# Fitting a minibinder around a phenylalanine on a yeast enzyme

A phenylalanine sat midway along a helical stretch of the target, a probable alcohol acetyltransferase from Saccharomyces, with mostly hydrophobic neighbors on either side. A 92-residue, three-helix minibinder was modelled against this surface.

Target sequence: MMILGKAGILAQYGTIYVRQNTIRNNLSSCIFKQSLCAFHSLAKVLQQKQVPLDLSYDIIKRDAVKTGDEGKPRPPIIILHGLFGNKLNNRSIGRNLNKKLGRDVYLLDLRNHGSSPHSSVHNYEVMSEDVKHFITKHELNTNGGPIIIGHSMGGKVAMMLVLKNPQLCSMLVCIENAPVSLRPNAEFVEYIKALMEIVNDKGKTIRTLKQADEHLAERIGGNELVRRFLLTALKKVKMDNSSSVSSYTFEERIPLATLKDAIVKGEIAAWPLDPARERWTRPALFIRATQSHYVVDEYLPIIGAFFPRFETRDIDAGHWVNAEKPGECAESIVDFVERHED

Starting binder: MSAEEEFKMELARLERAYVRMVMRWEKARNGTERDRRRFLRAKRRFLRALEKFLRAFRRYMKVVDRDMRREVTRIVKELMRLFMMRLREQSR

A model of the two together, with the target as the first chain:
Amino acid sequence: MMILGKAGILAQYGTIYVRQNTIRNNLSSCIFKQSLCAFHSLAKVLQQKQVPLDLSYDIIKRDAVKTGDEGKPRPPIIILHGLFGNKLNNRSIGRNLNKKLGRDVYLLDLRNHGSSPHSSVHNYEVMSEDVKHFITKHELNTNGGPIIIGHSMGGKVAMMLVLKNPQLCSMLVCIENAPVSLRPNAEFVEYIKALMEIVNDKGKTIRTLKQADEHLAERIGGNELVRRFLLTALKKVKMDNSSSVSSYTFEERIPLATLKDAIVKGEIAAWPLDPARERWTRPALFIRATQSHYVVDEYLPIIGAFFPRFETRDIDAGHWVNAEKPGECAESIVDFVERHED
Amino acid sequence: MSAEEEFKMELARLERAYVRMVMRWEKARNGTERDRRRFLRAKRRFLRALEKFLRAFRRYMKVVDRDMRREVTRIVKELMRLFMMRLREQSR
């Protein structure tokens, strides 16, 4: 059972940390339980049903000149990026899959990212409803439904989507995530703070991408690939009423405060689904980066409980394996799809 | 940050502080002087979180509709009653 203490209940630790034997009398235990119930009731009332957002996207169309697909086109591929990312993050993988599998590839911007709308609500349930809305609106849920692929945050969105909508998609590929409550790297809050510092500078000392990168390097370190990735969360804007050609400042492209709150409040750490209630029996591939700990061997039993037809593939890379080894990711996905597409 | 977002944030912070305070209280009842000092620190943190929560609640009540105001107020009143019972127990 994965819902109690050290026996694997991570999603409820904020409300049931107290062992029953640490509260000694019935009145004190009753007050505590009623207080936790009231906290839960208030949090639930504050949850709002959200109208799904219309997500921005790019499409890589299959080559209709190459033959073989006249009567019944195979379903498309949908690729979801991770936190701080956008639809361009997986374009290399998308082009490879389009070429090798002969399918349309949709590259989406999730809510609060890229060119997609912003909302103060940021959790996997609402983000999966946005993707469901996209699939329905574009009529992609025919002929067995799309192959859904997600990296990191996008991986959890993809898992939520298929578990809540079991007939919607034909296959799942999850890159660097698992169906467990897992805090993102503590560094992500520091990344947001560093980005906010660049925005709040207002062009006083940080006016170029080089200067912004130097600030990130000093503030958070990391390799150049990670810093370039983070800088895509900003946009360069010309300062008004300036006669100088180099008079620029940086503005946030994504709502940094909203994303910071989602991390701090645990909105993107929590996994609320129960494998006794939600299972998805279609093929699922979990790509694991060996230098990362997002998908460890200890999670394999819970992955199997949600996704009984899962496979794993290890790639020697860090958490951004989709950027570090796009060719190996694509090869793994092609092999997986070809083995299951009948 | 919206008044609703601030209220949600302060609610989560209050719950964590409450749980910690109760856990430290239970240990301090049959514990050492160190355990009692830890409880008193947790209680102070809870009271500060409660103050911030009530300020966020008042701001949120200014912007919500009638039905939401009624329901949120009902539950907040229940929380306050339960906190008063807890604090009275701890004062003995």
């Amino acid at each position: 059972m994965m819902i109690l203490g050290k026996a694997g209940i991570l999603a409820q630790y904020g409300t049931i940390y107290v062992r029953q034997n640490t509260i000694r009398n019935n009145l004190s235990s009753c007050i505590f339980k009623q207080s936790l119930c009231a906290f839960h009731s208030l949090a639930k009332v504050l949850q709002q049903k959200q109208v799904p957002l219309d997500l921005s996207y790019d499409i890589i169309k299959r080559d209709a000149v190459k033959t073989g697909d006249e009567g019944k086109p195979r379903p498309p591929i949908i690729i979801l990026h991770g936190l701080f990312g956008n639809k361009l993050n997986n374009r290399s993988i998308g082009r490879n899959l389009n070429k090798k599998l002969g399918r349309d590839v949709y590259l989406l911007d999730l809510r609060n990212h890229g060119s997609s709308p912003h909302s103060s609500v940021h959790n996997y349930e609402v983000m999966s409803e946005d993707v469901k809305h996209f699939i329905t609106k574009h009529e992609l849920n025919t002929n067995g439904g799309p192959i859904i692929i997600g990296h990191s945050m996008g991986g959890k969105v993809a898992m939520m989507l298929v578990l809540k909508n079991p007939q919607l998609c034909s296959m799942l590929v999850c890159i660097e995530n698992a169906p467990v409550s897992l805090r993102p790297n503590a560094e992500f809050v520091e990344y947001i703070k560093a980005l906010m510092e660049i925005v709040n500078d207002k062009g006083k000392t940080i006016r170029t991408l080089k200067q912004a990168d130097e600030h990130l390097a000093e503030r958070i370190g990391g390799n150049e690939l990670v810093r370039r990735f983070l800088l895509t969360a900003l946009k360069k804007v010309k300062m008004d009423n300036s006669s100088s050609v180099s008079s620029y400042t940086f503005e946030e492209r994504i709502p940094l405060a909203t994303l910071k709150d989602a991390i701090v409040k645990g909105e993107i750490a929590a996994w609320p689904l129960d494998p006794a209630r939600e299972r998805w029996t279609r093929p699922a591939l979990f790509i694991r980066a060996t230098q990362s700990h997002y998908v460890v061997d200890e999670y394999l039993p819970i992955i199997g409980a949600f996704f009984p037809r899962f496979e794993t593939r290890d790639i020697d890379a860090g958490h951004w394996v989709n950027a570090e080894k796009p060719g190996e990711c694509a090869e793994s996905i092609v092999d997986f799809v070809e083995r299951h597409e009948d | 940050m919206s008044a609703e977002e601030e209220f949600k944030m302060e609610l989560a912070r209050l719950e964590r502080a409450y749980v910690r305070m109760v856990m430290r209280w239970e240990k301090a009842r049959n514990g050492t002087e160190r355990d009692r000092r830890r409880f008193l620190r947790a209680k102070r943190r809870f009271l500060r979180a409660l103050e911030k929560f009530l300020r966020a609640f008042r701001r949120y009540m200014k912007v919500v509709d009638r039905d939401m105001r009624r329901e949120v107020t009902r539950i907040v009143k229940e929380l306050m009653r339960l906190f008063m019972m807890r604090l009275r127990e701890q004062s003995r």

That central residue was the target's Phe39, flanked by Phe32 and Ser28 in one direction and Leu42 and Leu46 in the other. The binder met them mainly with its first and third helices. All structures here were generated by a model, and all effects on binding were computed from them rather than measured. In each round, a script applied several mutations to the running best binder.

## The first helix

Round 1 combined Glu5→Leu, Lys8→Glu and Tyr18→Ile, and predicted binding was sharply reduced. The model could not place this variant reliably, so only the old contacts offered clues. Lys8 had rested against the target's Leu46 and hydrogen-bonded to its backbone, while Glu5 only grazed target Ser120. Tyr18 had spanned the target's Phe32, Ser35 and Phe39, hydrogen-bonding to the serine. Isoleucine has neither that reach nor a hydroxyl, which may have mattered.

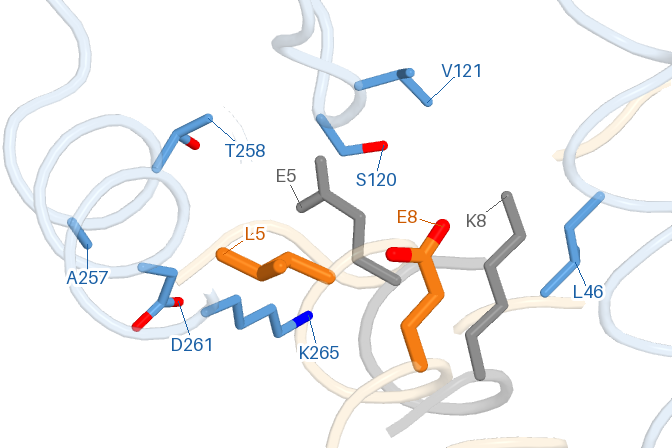
Lys8→Glu and Glu5→Leu near target Leu46, Ser120 and Lys265, with old side chains gray, new ones orange and target residues blue. Each close-up shows one of several predicted models, with close polar atoms joined by dashes; some don't hold up in repeat predictions, and the text doesn't count them.

Round 2 tried Glu5→Lys, Leu14→Arg and Glu26→Arg. The variant ranked far lower, with no dependable binding position. Leu14 had leaned on the target's Phe39, so arginine may have put a charge where a greasy surface was needed. Glu26 had contacted the target's Thr22 and Ile23 and hydrogen-bonded to its Ser28.

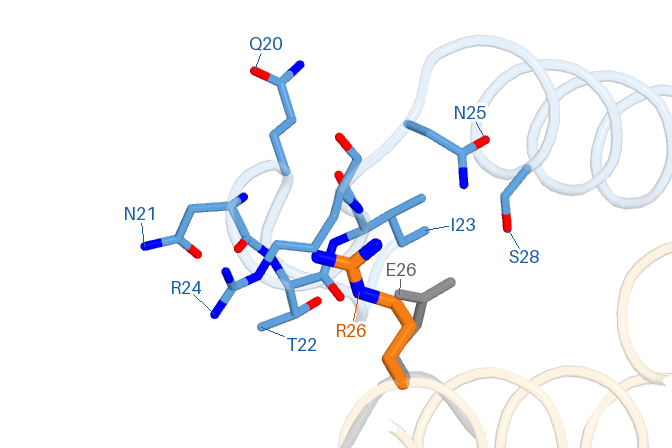
Glu26→Arg beside target Thr22, Ile23 and Ser28.

With Tyr18→Lys, Val22→Phe and Ile75→Val, round 3 was much less likely to bind, by the model. Its placement was uncertain. Lysine removed the ring between the target's two phenylalanines, and valine shortened a side chain that had reached target Ala38, Ser41 and Leu42. Either could have loosened the fit. The third mutation added bulk where Val22 had met target Phe32.

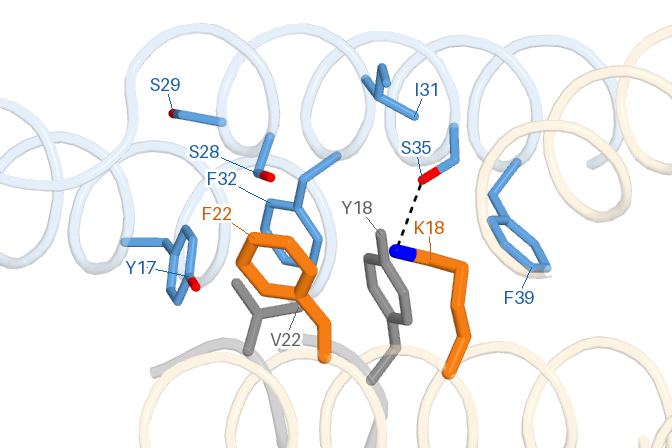
Tyr18→Lys and Val22→Phe facing target Phe32, Ser35 and Phe39.

## The third helix and the hydrophobic center

Round 4 brought Glu5→Leu, Met68→Glu, Leu79→Trp and Glu89→Trp, and ranked far below the start. No convincing complex emerged. Leu79 had fitted against the target's Ala38 and Phe39, where tryptophan was possibly too large, and Met68 had covered target Val45, an unpromising partner for a charge. Glu89 had only brushed the target's Ser28 and Ile31.

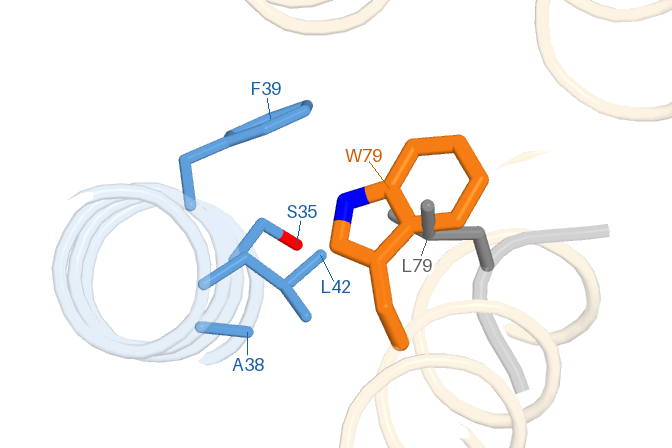
Leu79→Trp against target Ser35, Ala38, Phe39 and Leu42.

Leu11→Met, Glu71→Phe, Val72→Met and Ile75→Glu followed in round 5, and predicted binding fell steeply. The model again found no trustworthy arrangement. Leu11, Val72 and Ile75 had surrounded the target's Leu42, with Leu11 also reaching its Phe39 and Ala43, while Glu71 lay against its Val45. Burying glutamate in that cluster was a plausible cost, though the mutations could not be separated.

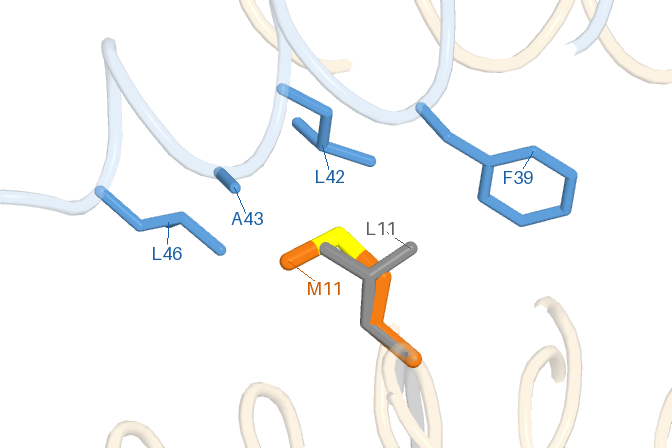
Leu11→Met among target Phe39, Leu42, Ala43 and Leu46.

## The two ends of the interface

Round 6 introduced Lys8→Gln, Val22→Phe and Glu89→Val, and predicted binding improved. Gln8 stayed against the target's Leu46 but lost the backbone hydrogen bond. Phe22 met target Phe32, as valine had, and Val89 lightly touched target Leu27, Ser28 and Ile31. The binder's Trp25 gained contact with target Ser28, while its Glu26, Ile75 and Arg86 each lost some packing. These contacts did not clearly explain the gain. All three mutations were carried forward in the new running best.

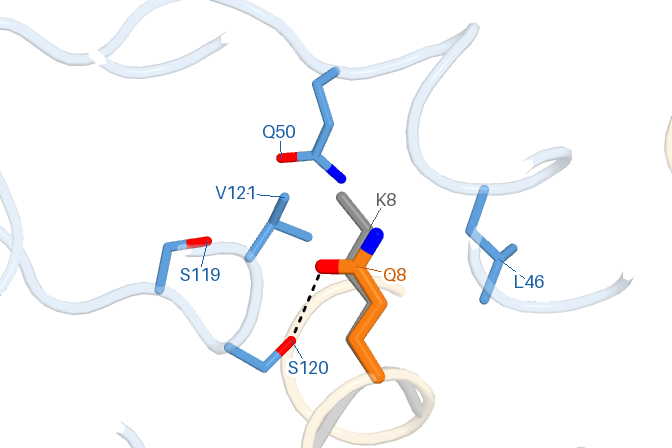
Lys8→Gln near target Leu46, Gln50 and Ser120.

In round 7, Glu4→Asn, Glu26→Arg and Val89→Leu left predicted binding essentially unchanged. Asn4 turned a faint contact into a hydrogen bond with the backbone of target Leu46, and the binder's Gln8 bonded there too. Leu89 sat more firmly against the target's Leu27 and Ser28, whereas Arg26 gave up a slight touch on that serine. The added contacts brought no net benefit, and the running best stood. Tolerance of Arg26 here cast more suspicion on Arg14 in round 2.

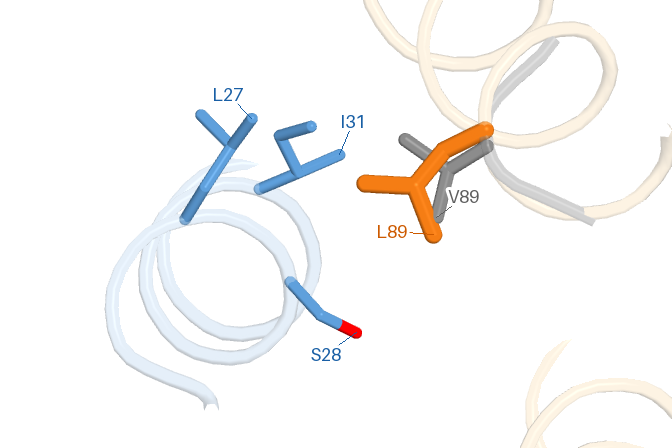
Val89→Leu beside target Leu27, Ser28 and Ile31.

Round 8 made Glu4→Trp, Leu14→Arg, Phe22→Lys and Glu71→Leu, leaving the binder far less likely to bind, by the model. It could not be positioned with any certainty. Arg14 and Lys22 replaced hydrophobic partners of the target's Phe39 and Phe32 with charges, the likeliest problem. Tryptophan also added bulk near target Leu46, and leucine altered the contact with target Val45.

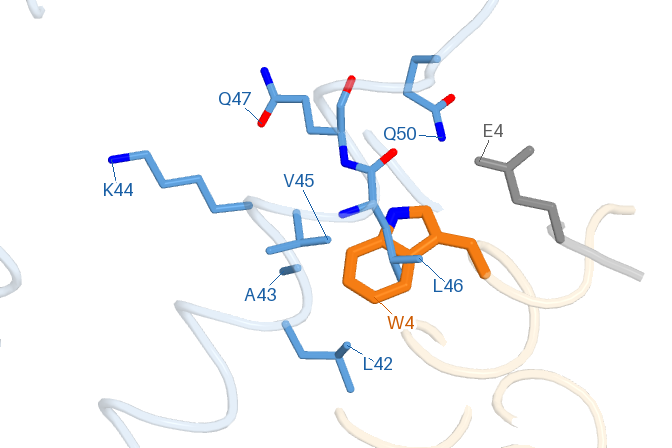
Glu4→Trp near target Leu46, Gln47 and Gln50.

## Around the target's Phe32

Round 9 carried Phe22→Val, Lys52→Arg and Val64→Ala, and ranked about level with the running best, which was retained. Valine still met the target's Phe32, and the binder's Glu26 regained its hydrogen bond to target Ser28. Positions 52 and 64 had no lasting target contact before or after. Reversing position 22 without a clear cost suggested that its ring was not the main source of the gain in round 6.

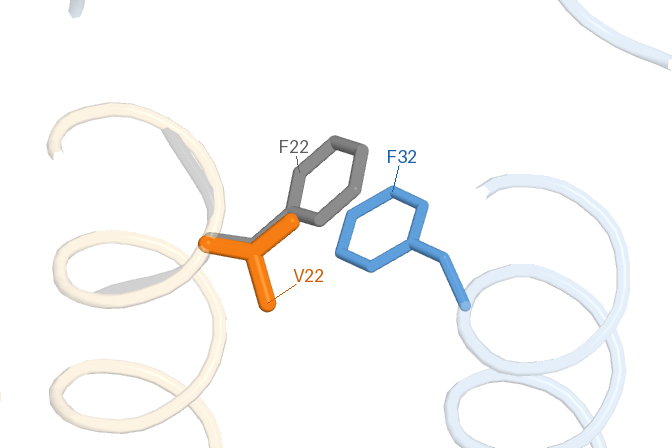
Phe22→Val opposite target Phe32.

After Gln8→Phe, Tyr18→His, Phe22→Ser and Arg86→Gln in round 10, predicted binding was greatly reduced. The binder shifted, with Phe8 touching the target's Ile9 as well as Leu46. His18 kept both target phenylalanines but lost Ser35, and Ser22 remained against Phe32. Gln86 lacked arginine's hydrogen bonds to target Ser28 and only skimmed Ile31. The binder's Leu11, Trp25 and Phe53 also lost contacts. Despite gains at its Glu26 and Leu82, the whole interface appeared less well seated.

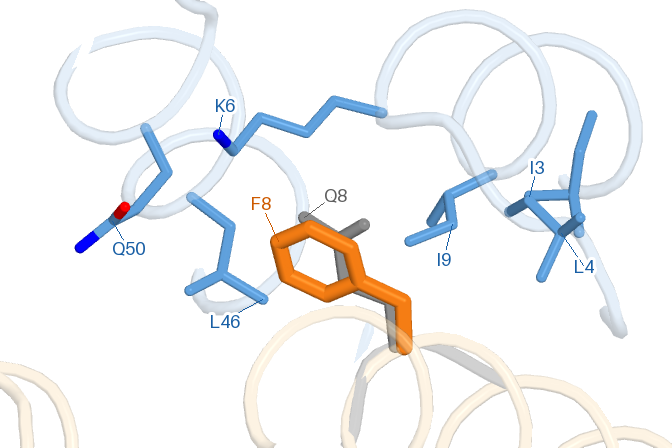
Gln8→Phe near target Ile9, Leu46 and Gln50.

Round 11 tested Val19→Arg, Met68→Leu, Glu78→Asp and Phe83→Lys, and the result ranked much lower. Its binding position was unresolved. Val19 had touched the target's Tyr13 and Phe32, and Phe83 its Phe39, so charges had again replaced hydrophobic partners of aromatic rings. Changes to Met68, by target Val45 and Lys49, and Glu78, just reaching target Gln34, were chemically milder.

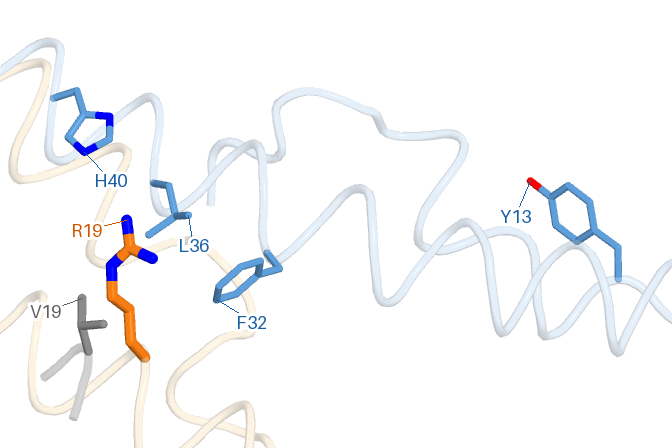
Val19→Arg among target Tyr13, Phe32, Leu36 and His40.

## The rim and its polar contacts

Round 12 combined Glu4→Leu, Arg29→Gln, Lys52→Arg and Arg86→Gln, and the model rated it more likely to bind. Leu4 settled against the target's Leu46 and Lys49, which glutamate had hardly reached, plausibly extending the hydrophobic patch. Gln86 kept the hydrogen bonds to the side chain and backbone of target Ser28 and added packing there and at Ile31. Its different behavior in round 10 suggested that it depended on how the binder sat.

Gln29 lost a faint contact with target Asn25, and position 52 remained clear of the target. Elsewhere, the binder's Gln8 backbone bonded to target Ser120, Arg16 met target Asp261, and Phe22 reached target Ser28. No mutation could be credited alone, and all four entered the running best.

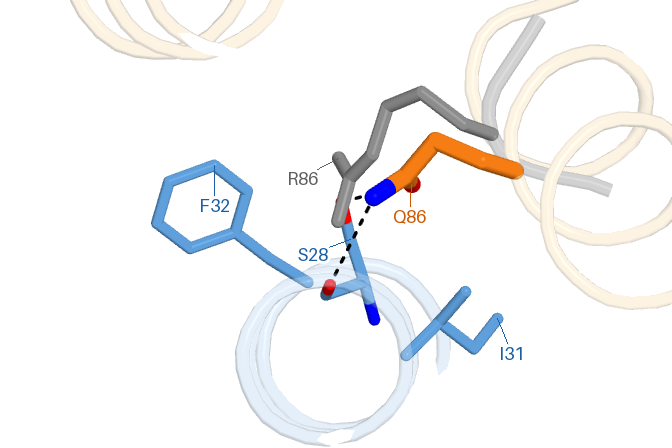
Arg86→Gln beside target Ser28, Ile31 and Phe32.

Glu15→Ile, Met68→Leu and Val89→Ala made up round 13, which ranked lower. Ile15 kept the target's Phe39 and reached its Ala7, Leu10 and Ala11, but forfeited glutamate's salt bridge to target Lys265. Leu68 held target Val45 but lost Lys49, while Ala89 preserved valine's contacts. The binder's Gln8 also lost hydrogen bonds to target Gln50 and Ser120, and its Arg16 left target Asp261. The new packing apparently did not repay these losses.

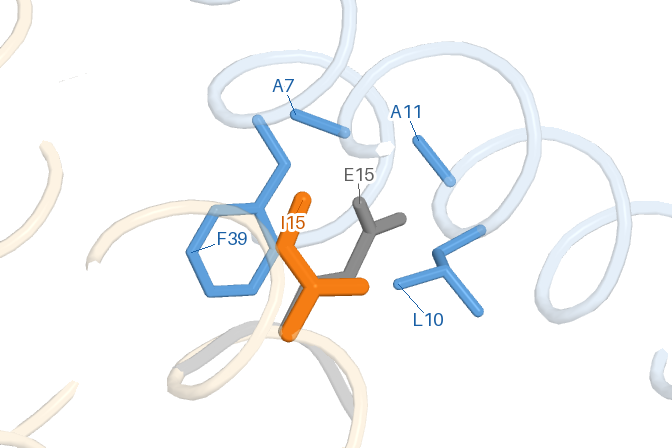
Glu15→Ile facing target Ala7, Leu10, Ala11 and Phe39.

Round 14 applied Ala12→Phe, Glu15→Leu, Tyr18→Thr and Gln29→Arg, and predicted binding was reduced. Phe12 exchanged light contacts with the target's Ser120 and Asp261 for its Lys6, Ala7 and Leu10. Leu15 also met Ala7 and Leu10, but the salt bridge and the binder's Gln8 hydrogen bonds again disappeared. Thr18 retained only target Phe39, and Arg29 sat near the like charge of target Arg24. Any of these could have contributed.

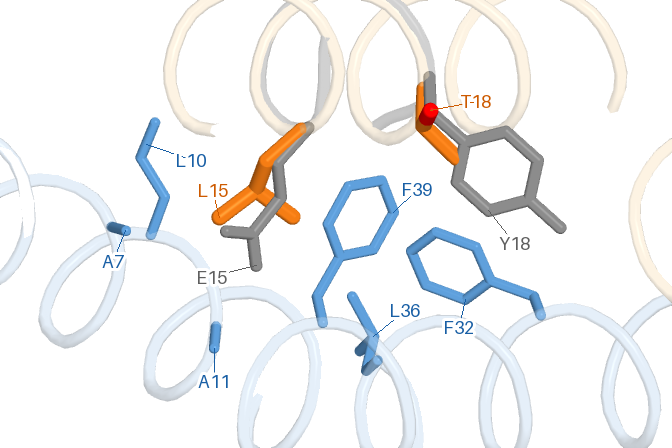
Glu15→Leu and Tyr18→Thr near target Ala7, Leu10, Phe32 and Phe39.

## The full interface

The best design overall came from round 12. It ranked far above the start, with a confidently predicted interface, and carried Glu4→Leu, Lys8→Gln, Val22→Phe, Arg29→Gln, Lys52→Arg, Arg86→Gln and Glu89→Val.

Final binder: MSALEEFQMELARLERAYVRMFMRWEKAQNGTERDRRRFLRAKRRFLRALERFLRAFRRYMKVVDRDMRREVTRIVKELMRLFMMQLRVQSR

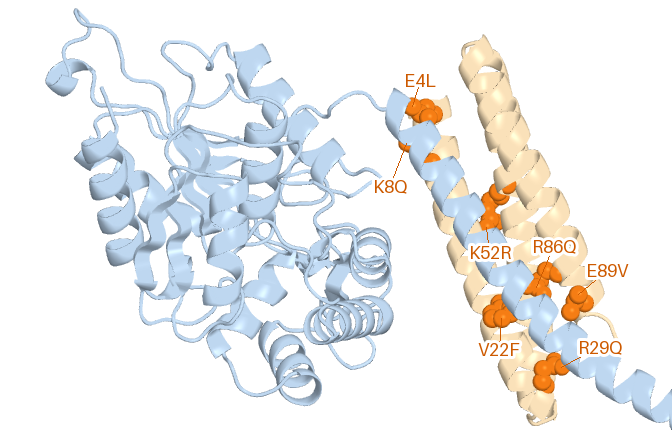
The final complex, with the target pale blue, the binder pale orange and side chains that differ from the start as orange spheres.

The predictions favored a hydrophobic center, with binder Leu11, Leu14, Leu79 and Phe83 around the target's Phe39, and Val72 and Ile75 against its Leu42. They favored tyrosine at binder position 18, spanning both phenylalanines and bonding to target Ser35. Every variant that replaced it ranked lower, although always alongside other mutations. Opposite target Phe32, binder position 22 accepted valine or phenylalanine.

At the ends, the predictions favored binder Leu4 and Gln8 by target Leu46, Met68 by Val45 and Lys49, and a hydrogen-bonding side chain at position 86 for target Ser28, with a small or medium hydrophobic residue at 89. At the rim, they favored binder Glu15 and Arg16 paired with the target's Lys265 and Asp261. They argued against new charges in the hydrophobic center, and against trading the rim's polar contacts for extra packing near the target's N terminus.